# A nanobody at the phosphate-binding loop of PhnL

An arginine stands amid the site examined here, on the helix that follows a glycine-rich phosphate-binding loop. It belongs to the target, a bacterial PhnL family phosphonate transport ATP-binding protein.

Target sequence: MYRLRVENLSKTFVLHHQHGIRLPVLANASLEVESGECVVLHGHSGSGKSTLLRSLYANYLPDQGHIWVKHNDEWLDIVQAPARDVLAVRRQTIGWVSQFLRVIPRISALEVVMQPLLDLGVSRDVCEDKASMLLTRLNVPERLWNLAPSTFSGGEQQRVNIARGFIVDYPILLLDEPTASLDAKNSAAVVDLILEAKARGAAVVGIFHDESVRNQVADRLHNMATVEAKNDH

Starting nanobody: EVQLVESGGGLVQPGGSLTLSCAASGSIYNFQIMAWYRQAPGKKRELVAGITIDGIAVYADSVKGRFTISRDNAKNSVYLQMNSLRAEDTAVYYCAVNEPGSEDLAHWGQGTLVTVSS

In silico complex, binder last:
Amino acid sequence: MYRLRVENLSKTFVLHHQHGIRLPVLANASLEVESGECVVLHGHSGSGKSTLLRSLYANYLPDQGHIWVKHNDEWLDIVQAPARDVLAVRRQTIGWVSQFLRVIPRISALEVVMQPLLDLGVSRDVCEDKASMLLTRLNVPERLWNLAPSTFSGGEQQRVNIARGFIVDYPILLLDEPTASLDAKNSAAVVDLILEAKARGAAVVGIFHDESVRNQVADRLHNMATVEAKNDH
Amino acid sequence: EVQLVESGGGLVQPGGSLTLSCAASGSIYNFQIMAWYRQAPGKKRELVAGITIDGIAVYADSVKGRFTISRDNAKNSVYLQMNSLRAEDTAVYYCAVNEPGSEDLAHWGQGTLVTVSS
Repeated sequence: MYRLRVENLSKTFVLHHQHGIRLPVLANASLEVESGECVVLHGHSGSGKSTLLRSLYANYLPDQGHIWVKHNDEWLDIVQAPARDVLAVRRQTIGWVSQFLRVIPRISALEVVMQPLLDLGVSRDVCEDKASMLLTRLNVPERLWNLAPSTFSGGEQQRVNIARGFIVDYPILLLDEPTASLDAKNSAAVVDLILEAKARGAAVVGIFHDESVRNQVADRLHNMATVEAKNDH
Repeated sequence: EVQLVESGGGLVQPGGSLTLSCAASGSIYNFQIMAWYRQAPGKKRELVAGITIDGIAVYADSVKGRFTISRDNAKNSVYLQMNSLRAEDTAVYYCAVNEPGSEDLAHWGQGTLVTVSS
């Protein structure tokens, strides 16, 4: 059963539009991901992996193509969907774990992790229990839970970021090098979370440079097509 | 709030080199697009180089082969290596990044002066 279908996606960024300087990043990218499948994007630096992943989260509109997401048992094209529907998809259907957590001032690690589940209307007691379990599994010491992550190491910040990304059982997970800043012990905890998400039927699209992590989670590699960069002037 | 701090400008002789740096803060995500622009006295601001999150770069024709843009996503920073500098490269150099969730380059630094003079 497919959860995600990307059809002929193309994207060019335009800098200083009066001069027409163009950055073609994606050309006719197509991808299908099944329930319980982890697909790893594979290609050279500059092949558009991160741009593709961000497009799947609806951060930027493509120039051409469609992104079909299985949302509430119905197919929705997030390229053409109204903003209200895209926000609903981000809330309950597609989870995003970026490579780095940037500081969120005045919000504790525990609150950061709980927020996506709270936004779905789940009771605070349940959210706190799940957040605490995730922080424990990711080896975040309890003394840090009520502190803002701005004071944490990069690895601690990333583990908070990962906990936030896994607190909701998203049917689709987008993972941008989630273990890049983690040691082997903490990377193994993240691999376990990914394998559990796959077992519950999540469709996973990821970027993983660490071969050991990639080999443990990937069902297949998706080769990125090469796009030649061109200056209009 | 997005804040950009440029550094690395200065006085250099023709044929010399400089590296410009720009540290960005105030976004929970890495910027999709980071760029360097410059403005010489009496002239309009012009693009020097741009780079995407994927590392795809473009350059103005006047700097191709002499300048190299790069970024460090862990530090949310962008760099401009300027080699074989010429007098016409004299300008205030500005770092720019996109508005989060938009393609528009909406955030700009204060600029750093590069003077190329014999």

Numbering is sequential along each chain. All structures and binding outcomes were computational estimates, and none was measured.

In the starting model, that arginine, target Arg54, was hydrogen-bonded to binder Gln32 and the backbone of binder Asn30, both in CDR1. Binder Asp54 in CDR2 reached into the target's glycine-rich loop, while CDR3 lay against target Tyr60. Each variant was made from the best design so far, the incumbent, and compared with it.

## 1. Ile56→Val, Ser102→Tyr, Glu103→Lys

Ile56→Val in CDR2, with Ser102→Tyr and Glu103→Lys in CDR3, left predicted binding about the same, and the incumbent stayed. The shorter Val56 no longer reached target Val25, and Tyr102 found no lasting partner. Lys103 gave up glutamate's salt bridge to target Lys11, though a new bridge between binder Glu99 and target Arg54 may have compensated.

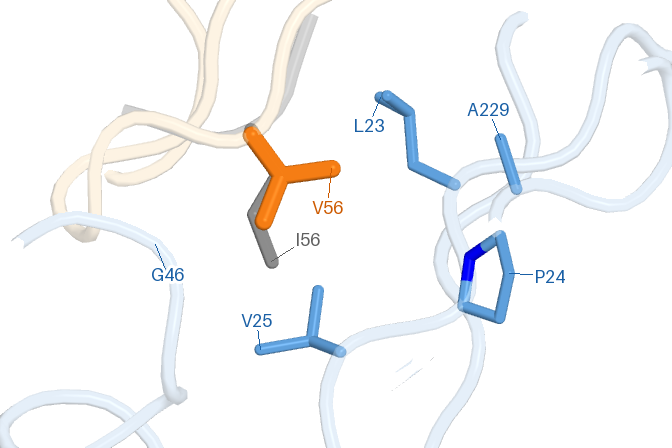
Ile56→Val near target Val25 and Gly46, with the old side chain gray, the new orange and target residues blue. Dashes in these pictures mark polar contacts in a single prediction; the text follows the consensus of the predictions, so the two can differ.

## 2. Ala57→Thr, Val58→Ala, Asn98→Ala

Ala57→Thr and Val58→Ala in CDR2, with Asn98→Ala in CDR3, were predicted to stabilize the complex and were carried forward. Thr57 only grazed target Leu23, as alanine had, and Ala58 kept Leu23 but lost target Ile21. Ala98 surrendered a hydrogen bond to target Tyr60, which binder Gln32 now engaged, while binder Tyr29 and Asn30 settled against target Phe100. The benefit may therefore have been indirect.

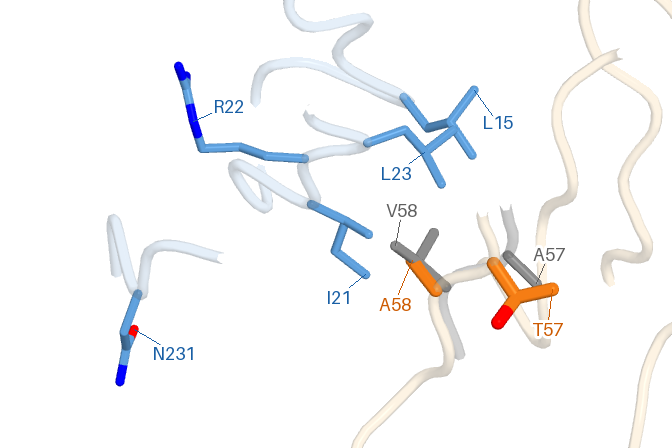
Val58→Ala and Ala57→Thr near target Ile21 and Leu23.

## 3. Gln32→Phe, Gly101→Ser, Leu105→Phe

With Gln32→Phe in CDR1 and Gly101→Ser and Leu105→Phe in CDR3, predicted binding was far weaker. Glutamine had hydrogen-bonded to target Thr51, Arg54 and Tyr60, whereas the nonpolar ring merely rested on Tyr60. Ser101 lost glycine's backbone bond to that tyrosine, and Phe105 retained contact with target Leu15. The missing polar interactions offered a plausible explanation.

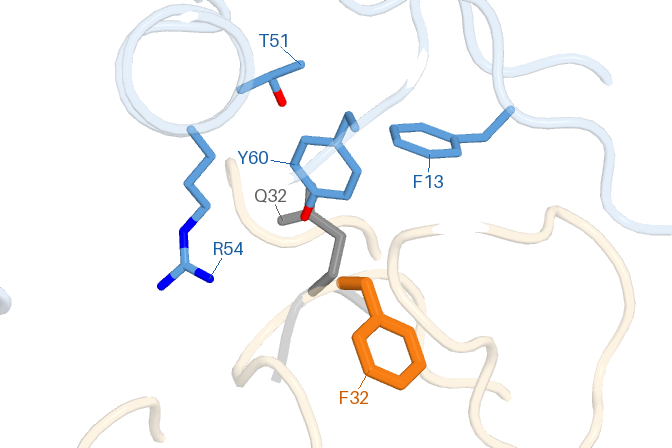
Gln32→Phe among target Phe13, Thr51, Arg54 and Tyr60.

## 4. Gly50→Phe, Ala58→Ile, Gly101→Tyr

The variant combining Gly50→Phe and Ala58→Ile in CDR2 with Gly101→Tyr was expected to be a much weaker binder. Phe50 packed against target Leu15 and Leu23, Ile58 stayed on Leu23, and Tyr101 hydrogen-bonded to target Asn59. However, the nanobody shifted, separating its Gln32 from target Phe13 and Thr51. The added bulk probably disturbed the wider fit.

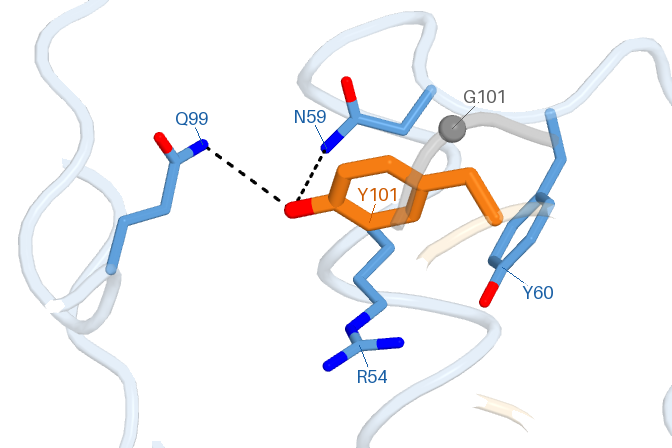
Gly101→Tyr beside target Arg54, Asn59 and Tyr60.

## 5. Ile53→Leu, Ala58→Pro, Gly101→Ala

Ile53→Leu and Ala58→Pro in CDR2, together with Gly101→Ala, were predicted to destabilize the complex severely. Leu53 still met target Ser50 and Arg54, and Pro58 still met target Leu23. Ala101 lost the backbone bond to target Tyr60, and binder Gln32 its bond to target Arg54. These modest changes did not fully explain the penalty; proline may also have strained the backbone.

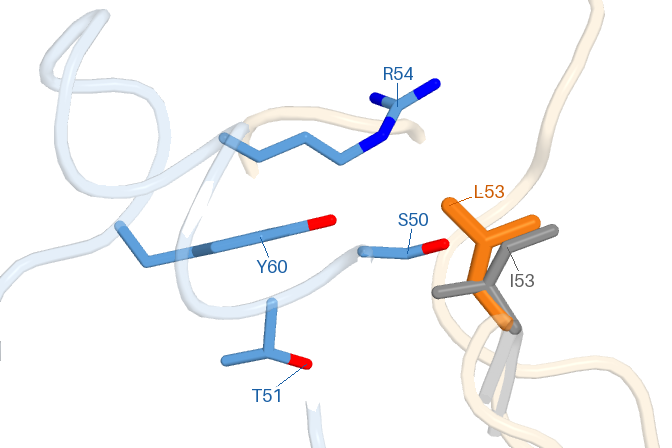
Ile53→Leu beside target Ser50 and Arg54.

## 6. Ser27→Gly, Asp54→Glu

Predicted binding became far weaker with Ser27→Gly in CDR1 and Asp54→Glu. Binder position 27 hardly met the target in either form. Aspartate had bonded to the backbone of target Lys49, Ser50 and Thr51, much as a phosphate would, but among these glutamate bonded only to Thr51. Its extra methylene apparently misplaced the carboxylate.

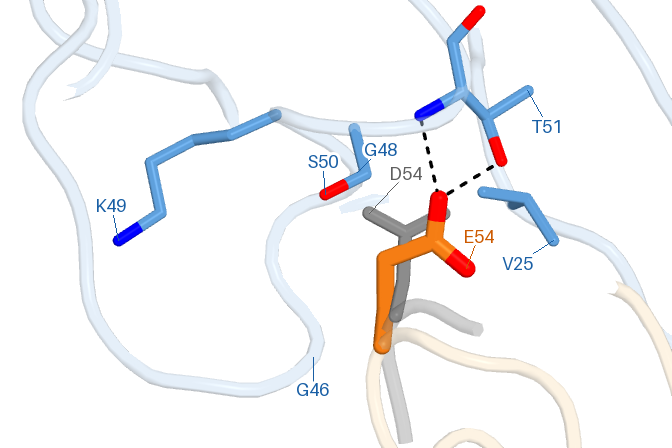
Asp54→Glu with target Gly46, Lys49, Ser50 and Thr51.

## 7. Tyr29→Arg, Gly101→Ser

Tyr29→Arg in CDR1 and Gly101→Ser gave a variant expected to be a stronger binder, which became the incumbent. Arg29 preserved tyrosine's packing against target Phe100. Ser101 lay against target Asn59, and binder Pro100 took over the backbone bond to target Tyr60. Binder Thr52 also gained target Val25. Neither mutation could be credited alone, but serine now seemed an unlikely sole cause of the decline in variant 3.

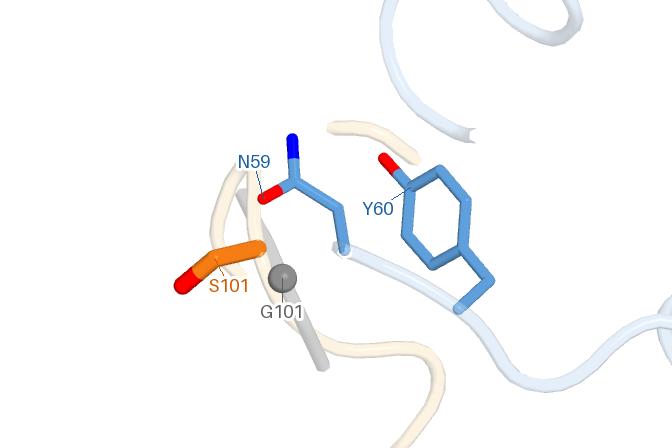
Gly101→Ser next to target Asn59 and Tyr60.

## 8. Gln32→Tyr, Leu105→Val

Pairing Gln32→Tyr with Leu105→Val made predicted binding much weaker. The variant could not be placed reliably on the target, so its contacts were unknown. The mutations may have disrupted glutamine's hydrogen bonds, leucine's packing against target Leu15, or both.

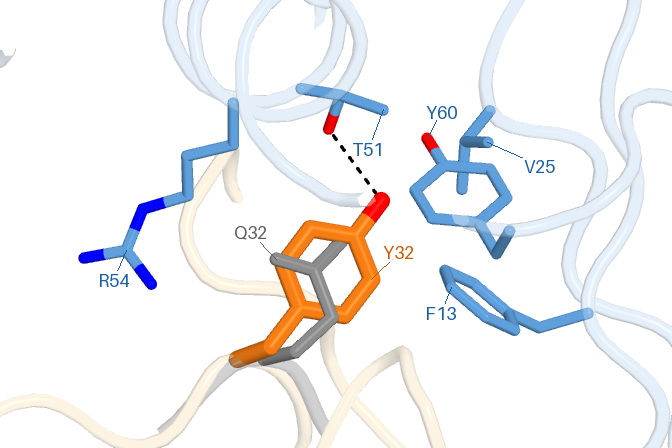
Gln32→Tyr with target Phe13, Thr51, Arg54 and Tyr60.

## 9. Gly55→Asp, Asp104→Glu, Ala106→Gly

Gly55→Asp in CDR2, with Asp104→Glu and Ala106→Gly in CDR3, was predicted to stabilize the complex, and all three entered the incumbent. Where glycine had lacked a partner, Asp55 hydrogen-bonded to target Ser45 in the phosphate-binding loop. Binder positions 104 and 106 made no persistent contact before or after. Elsewhere, binder Ser27, Ile28 and Pro100 gained packing against target Val103, Phe100 and Arg54, respectively. Asp55 was a plausible contributor, though never tested alone.

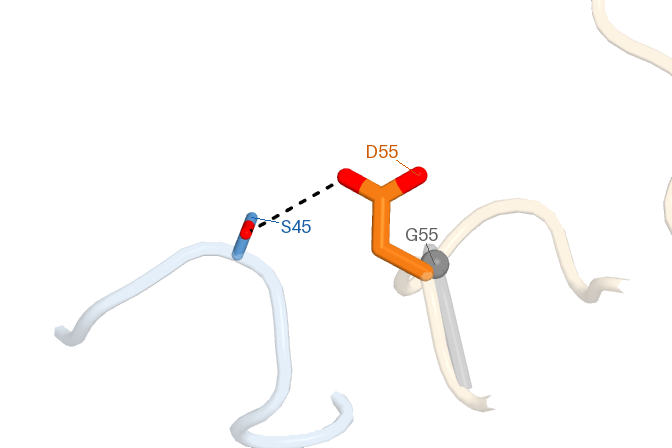
Gly55→Asp beside target Ser45.

## 10. Ile53→Phe, Pro100→Glu, Glu103→Gly

A far weaker binder was expected from Ile53→Phe, Pro100→Glu and Glu103→Gly. No trustworthy arrangement of the complex emerged. In the incumbent, Ile53 had rested on target Ser50 and Arg54, Pro100 on target Arg54, Trp96 and Phe100, and Glu103 had paired with target Lys11. Altering all of these together obscured the cause.

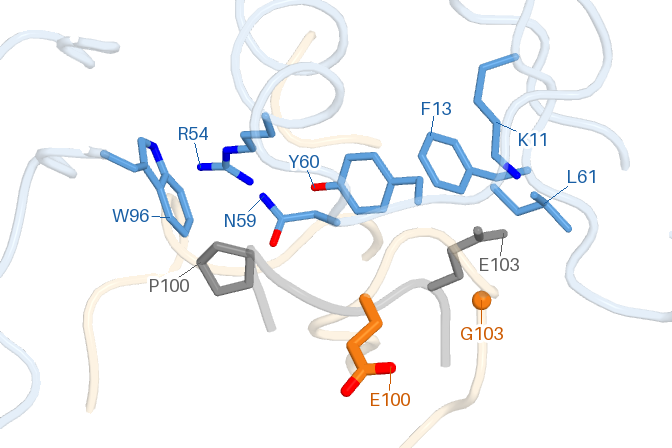
Glu103→Gly and Pro100→Glu, laid onto the incumbent's pose, near target Lys11, Arg54 and Tyr60.

## 11. Asp54→Glu, Ser101→Asp

Asp54→Glu with Ser101→Asp was predicted to destabilize the complex greatly. Asp101 packed against target Asn59, while Glu54 again lacked the bonds to the backbone of target Lys49 and Ser50. Seeing the same loss alongside a different mutation strengthened the inference that this loop selected for side-chain length, with charge alone being insufficient.

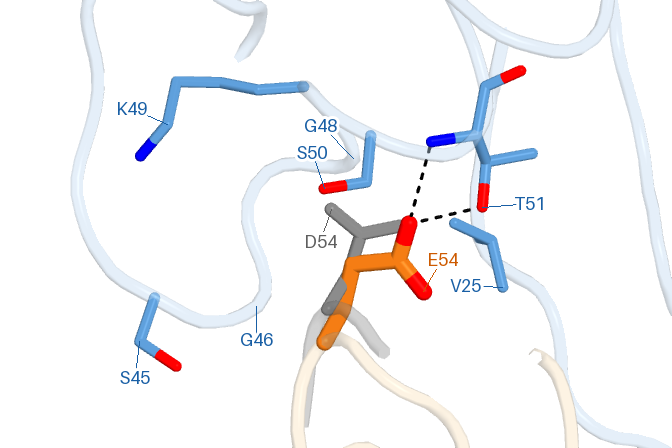
Asp54→Glu with target Ser45, Lys49, Ser50 and Thr51.

## 12. Asn30→Ile, Gln32→Tyr, Pro100→Asp

After Asn30→Ile, Gln32→Tyr and Pro100→Asp, predicted binding was far weaker. Ile30 lost hydrogen bonds to target Arg54 and Gln99, and Tyr32 kept only glutamine's bond to target Thr51. Asp100 formed a salt bridge with target Arg54 but abandoned target Trp96 and Phe100. Binder Arg29 also approached the like-charged target Arg102. The new bridge apparently could not offset these changes.

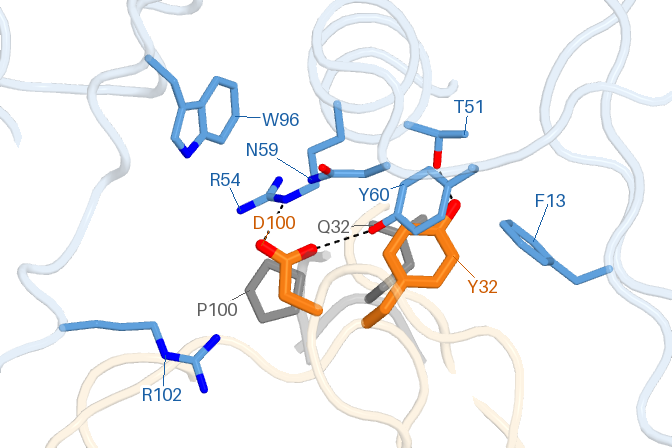
Gln32→Tyr and Pro100→Asp around target Thr51, Arg54 and Tyr60.

## 13. Arg29→Tyr, Gln32→Asn, Leu105→Phe

The variant carrying Arg29→Tyr, Gln32→Asn and Leu105→Phe was expected to be a much weaker binder. Tyr29 made extensive contacts, including a hydrogen bond to target Asp176, but neighboring binder Ser27 and Ile28 lost their packing. Phe105 stayed on target Leu15. Asn32 bonded to target Arg54 but no longer to Thr51 or Tyr60, suggesting that the shorter amide lacked reach.

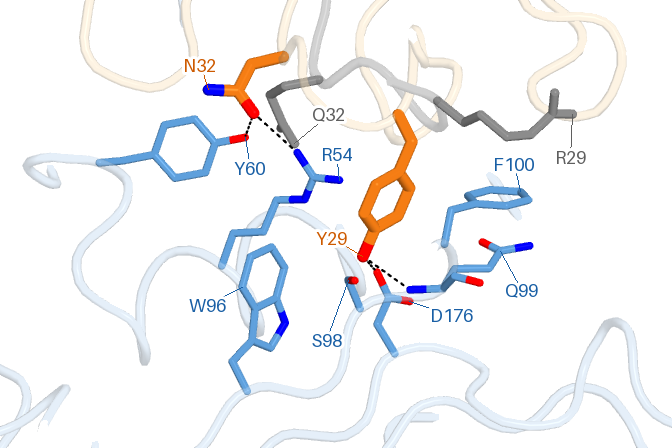
Arg29→Tyr and Gln32→Asn near target Arg54, Tyr60, Phe100 and Asp176.

## 14. Asn30→His, Ile33→Phe

Asn30→His and Ile33→Phe, both in CDR1, were predicted to destabilize the complex sharply. The modelled placement was too uncertain to interpret. Larger rings may have fitted poorly where Asn30 had bonded to target Arg54 and Gln99, and where Ile33 had nestled against target Phe13 and Leu15.

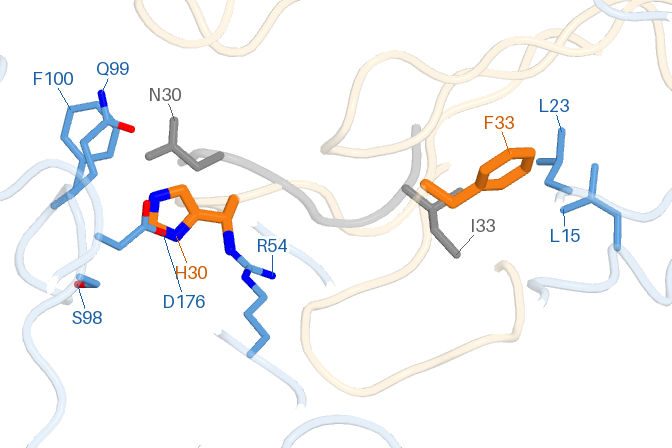
Asn30→His and Ile33→Phe with target Leu15, Arg54 and Gln99.

## 15. Ile28→Tyr, Gln32→Trp, Thr57→Val

Ile28→Tyr and Gln32→Trp in CDR1, with Thr57→Val in CDR2, left predicted binding far weaker. Tyr28 lost target Phe100 and only brushed target Arg102, while Val57 remained peripheral. Trp32 preserved packing against target Phe13 and Tyr60 but none of glutamine's hydrogen bonds, again suggesting that aromatic surface was a poor substitute.

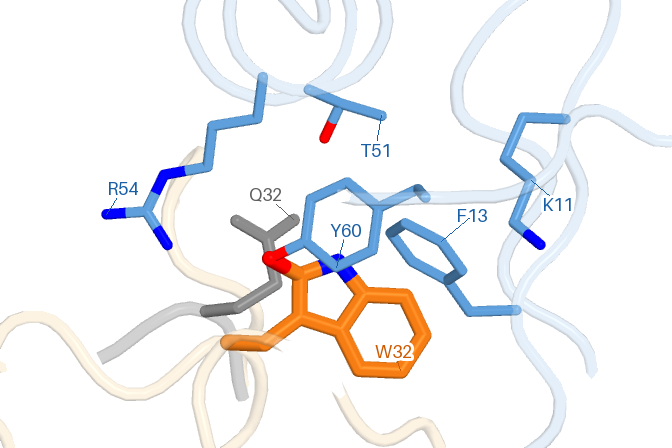
Gln32→Trp among target Phe13, Thr51, Arg54 and Tyr60.

## What the target favored

Variant 9 was the best design overall, with far stronger predicted binding than the starting nanobody. It carried Tyr29→Arg, Gly55→Asp, Ala57→Thr, Val58→Ala, Asn98→Ala, Gly101→Ser, Asp104→Glu and Ala106→Gly.

Final sequence: EVQLVESGGGLVQPGGSLTLSCAASGSIRNFQIMAWYRQAPGKKRELVAGITIDDITAYADSVKGRFTISRDNAKNSVYLQMNSLRAEDTAVYYCAVAEPSSEELGHWGQGTLVTVSS

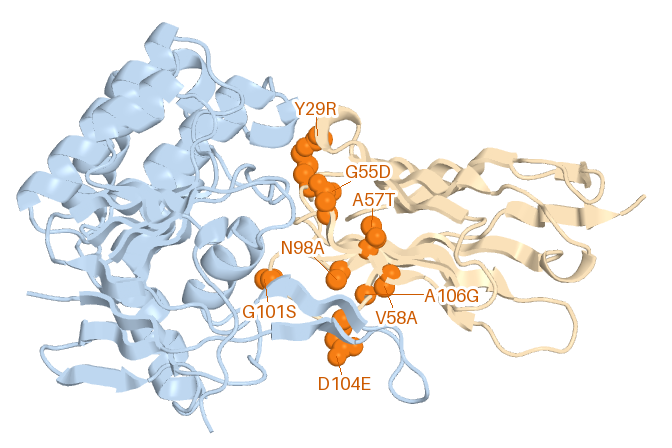
The final complex, with the target pale blue, the binder pale orange and side chains differing from the start as orange spheres.

The predictions favored a binder with closely fitted polar anchors: a short carboxylate, Asp54, in the target's phosphate-binding loop, and a long amide, Gln32, spanning target Thr51, Arg54 and Tyr60. Every variant replacing either fared far worse, although each carried other mutations too.

Around these anchors, the favored binder placed Asp55 at target Ser45 and Asn30 at target Arg54 and Gln99. Its aliphatic Ile33 and Leu105 covered target Leu15, Ile53 and Pro100 packed against target Arg54, and Ile28 met target Phe100. Binder Glu103 paired with target Lys11, though one variant lost that bridge without evident cost. Small residues suited binder positions 50, 58 and 101. The predictions argued against lengthening Asp54, shortening Gln32 or making it aromatic, and adding bulk that gained local contacts at the expense of the existing fit.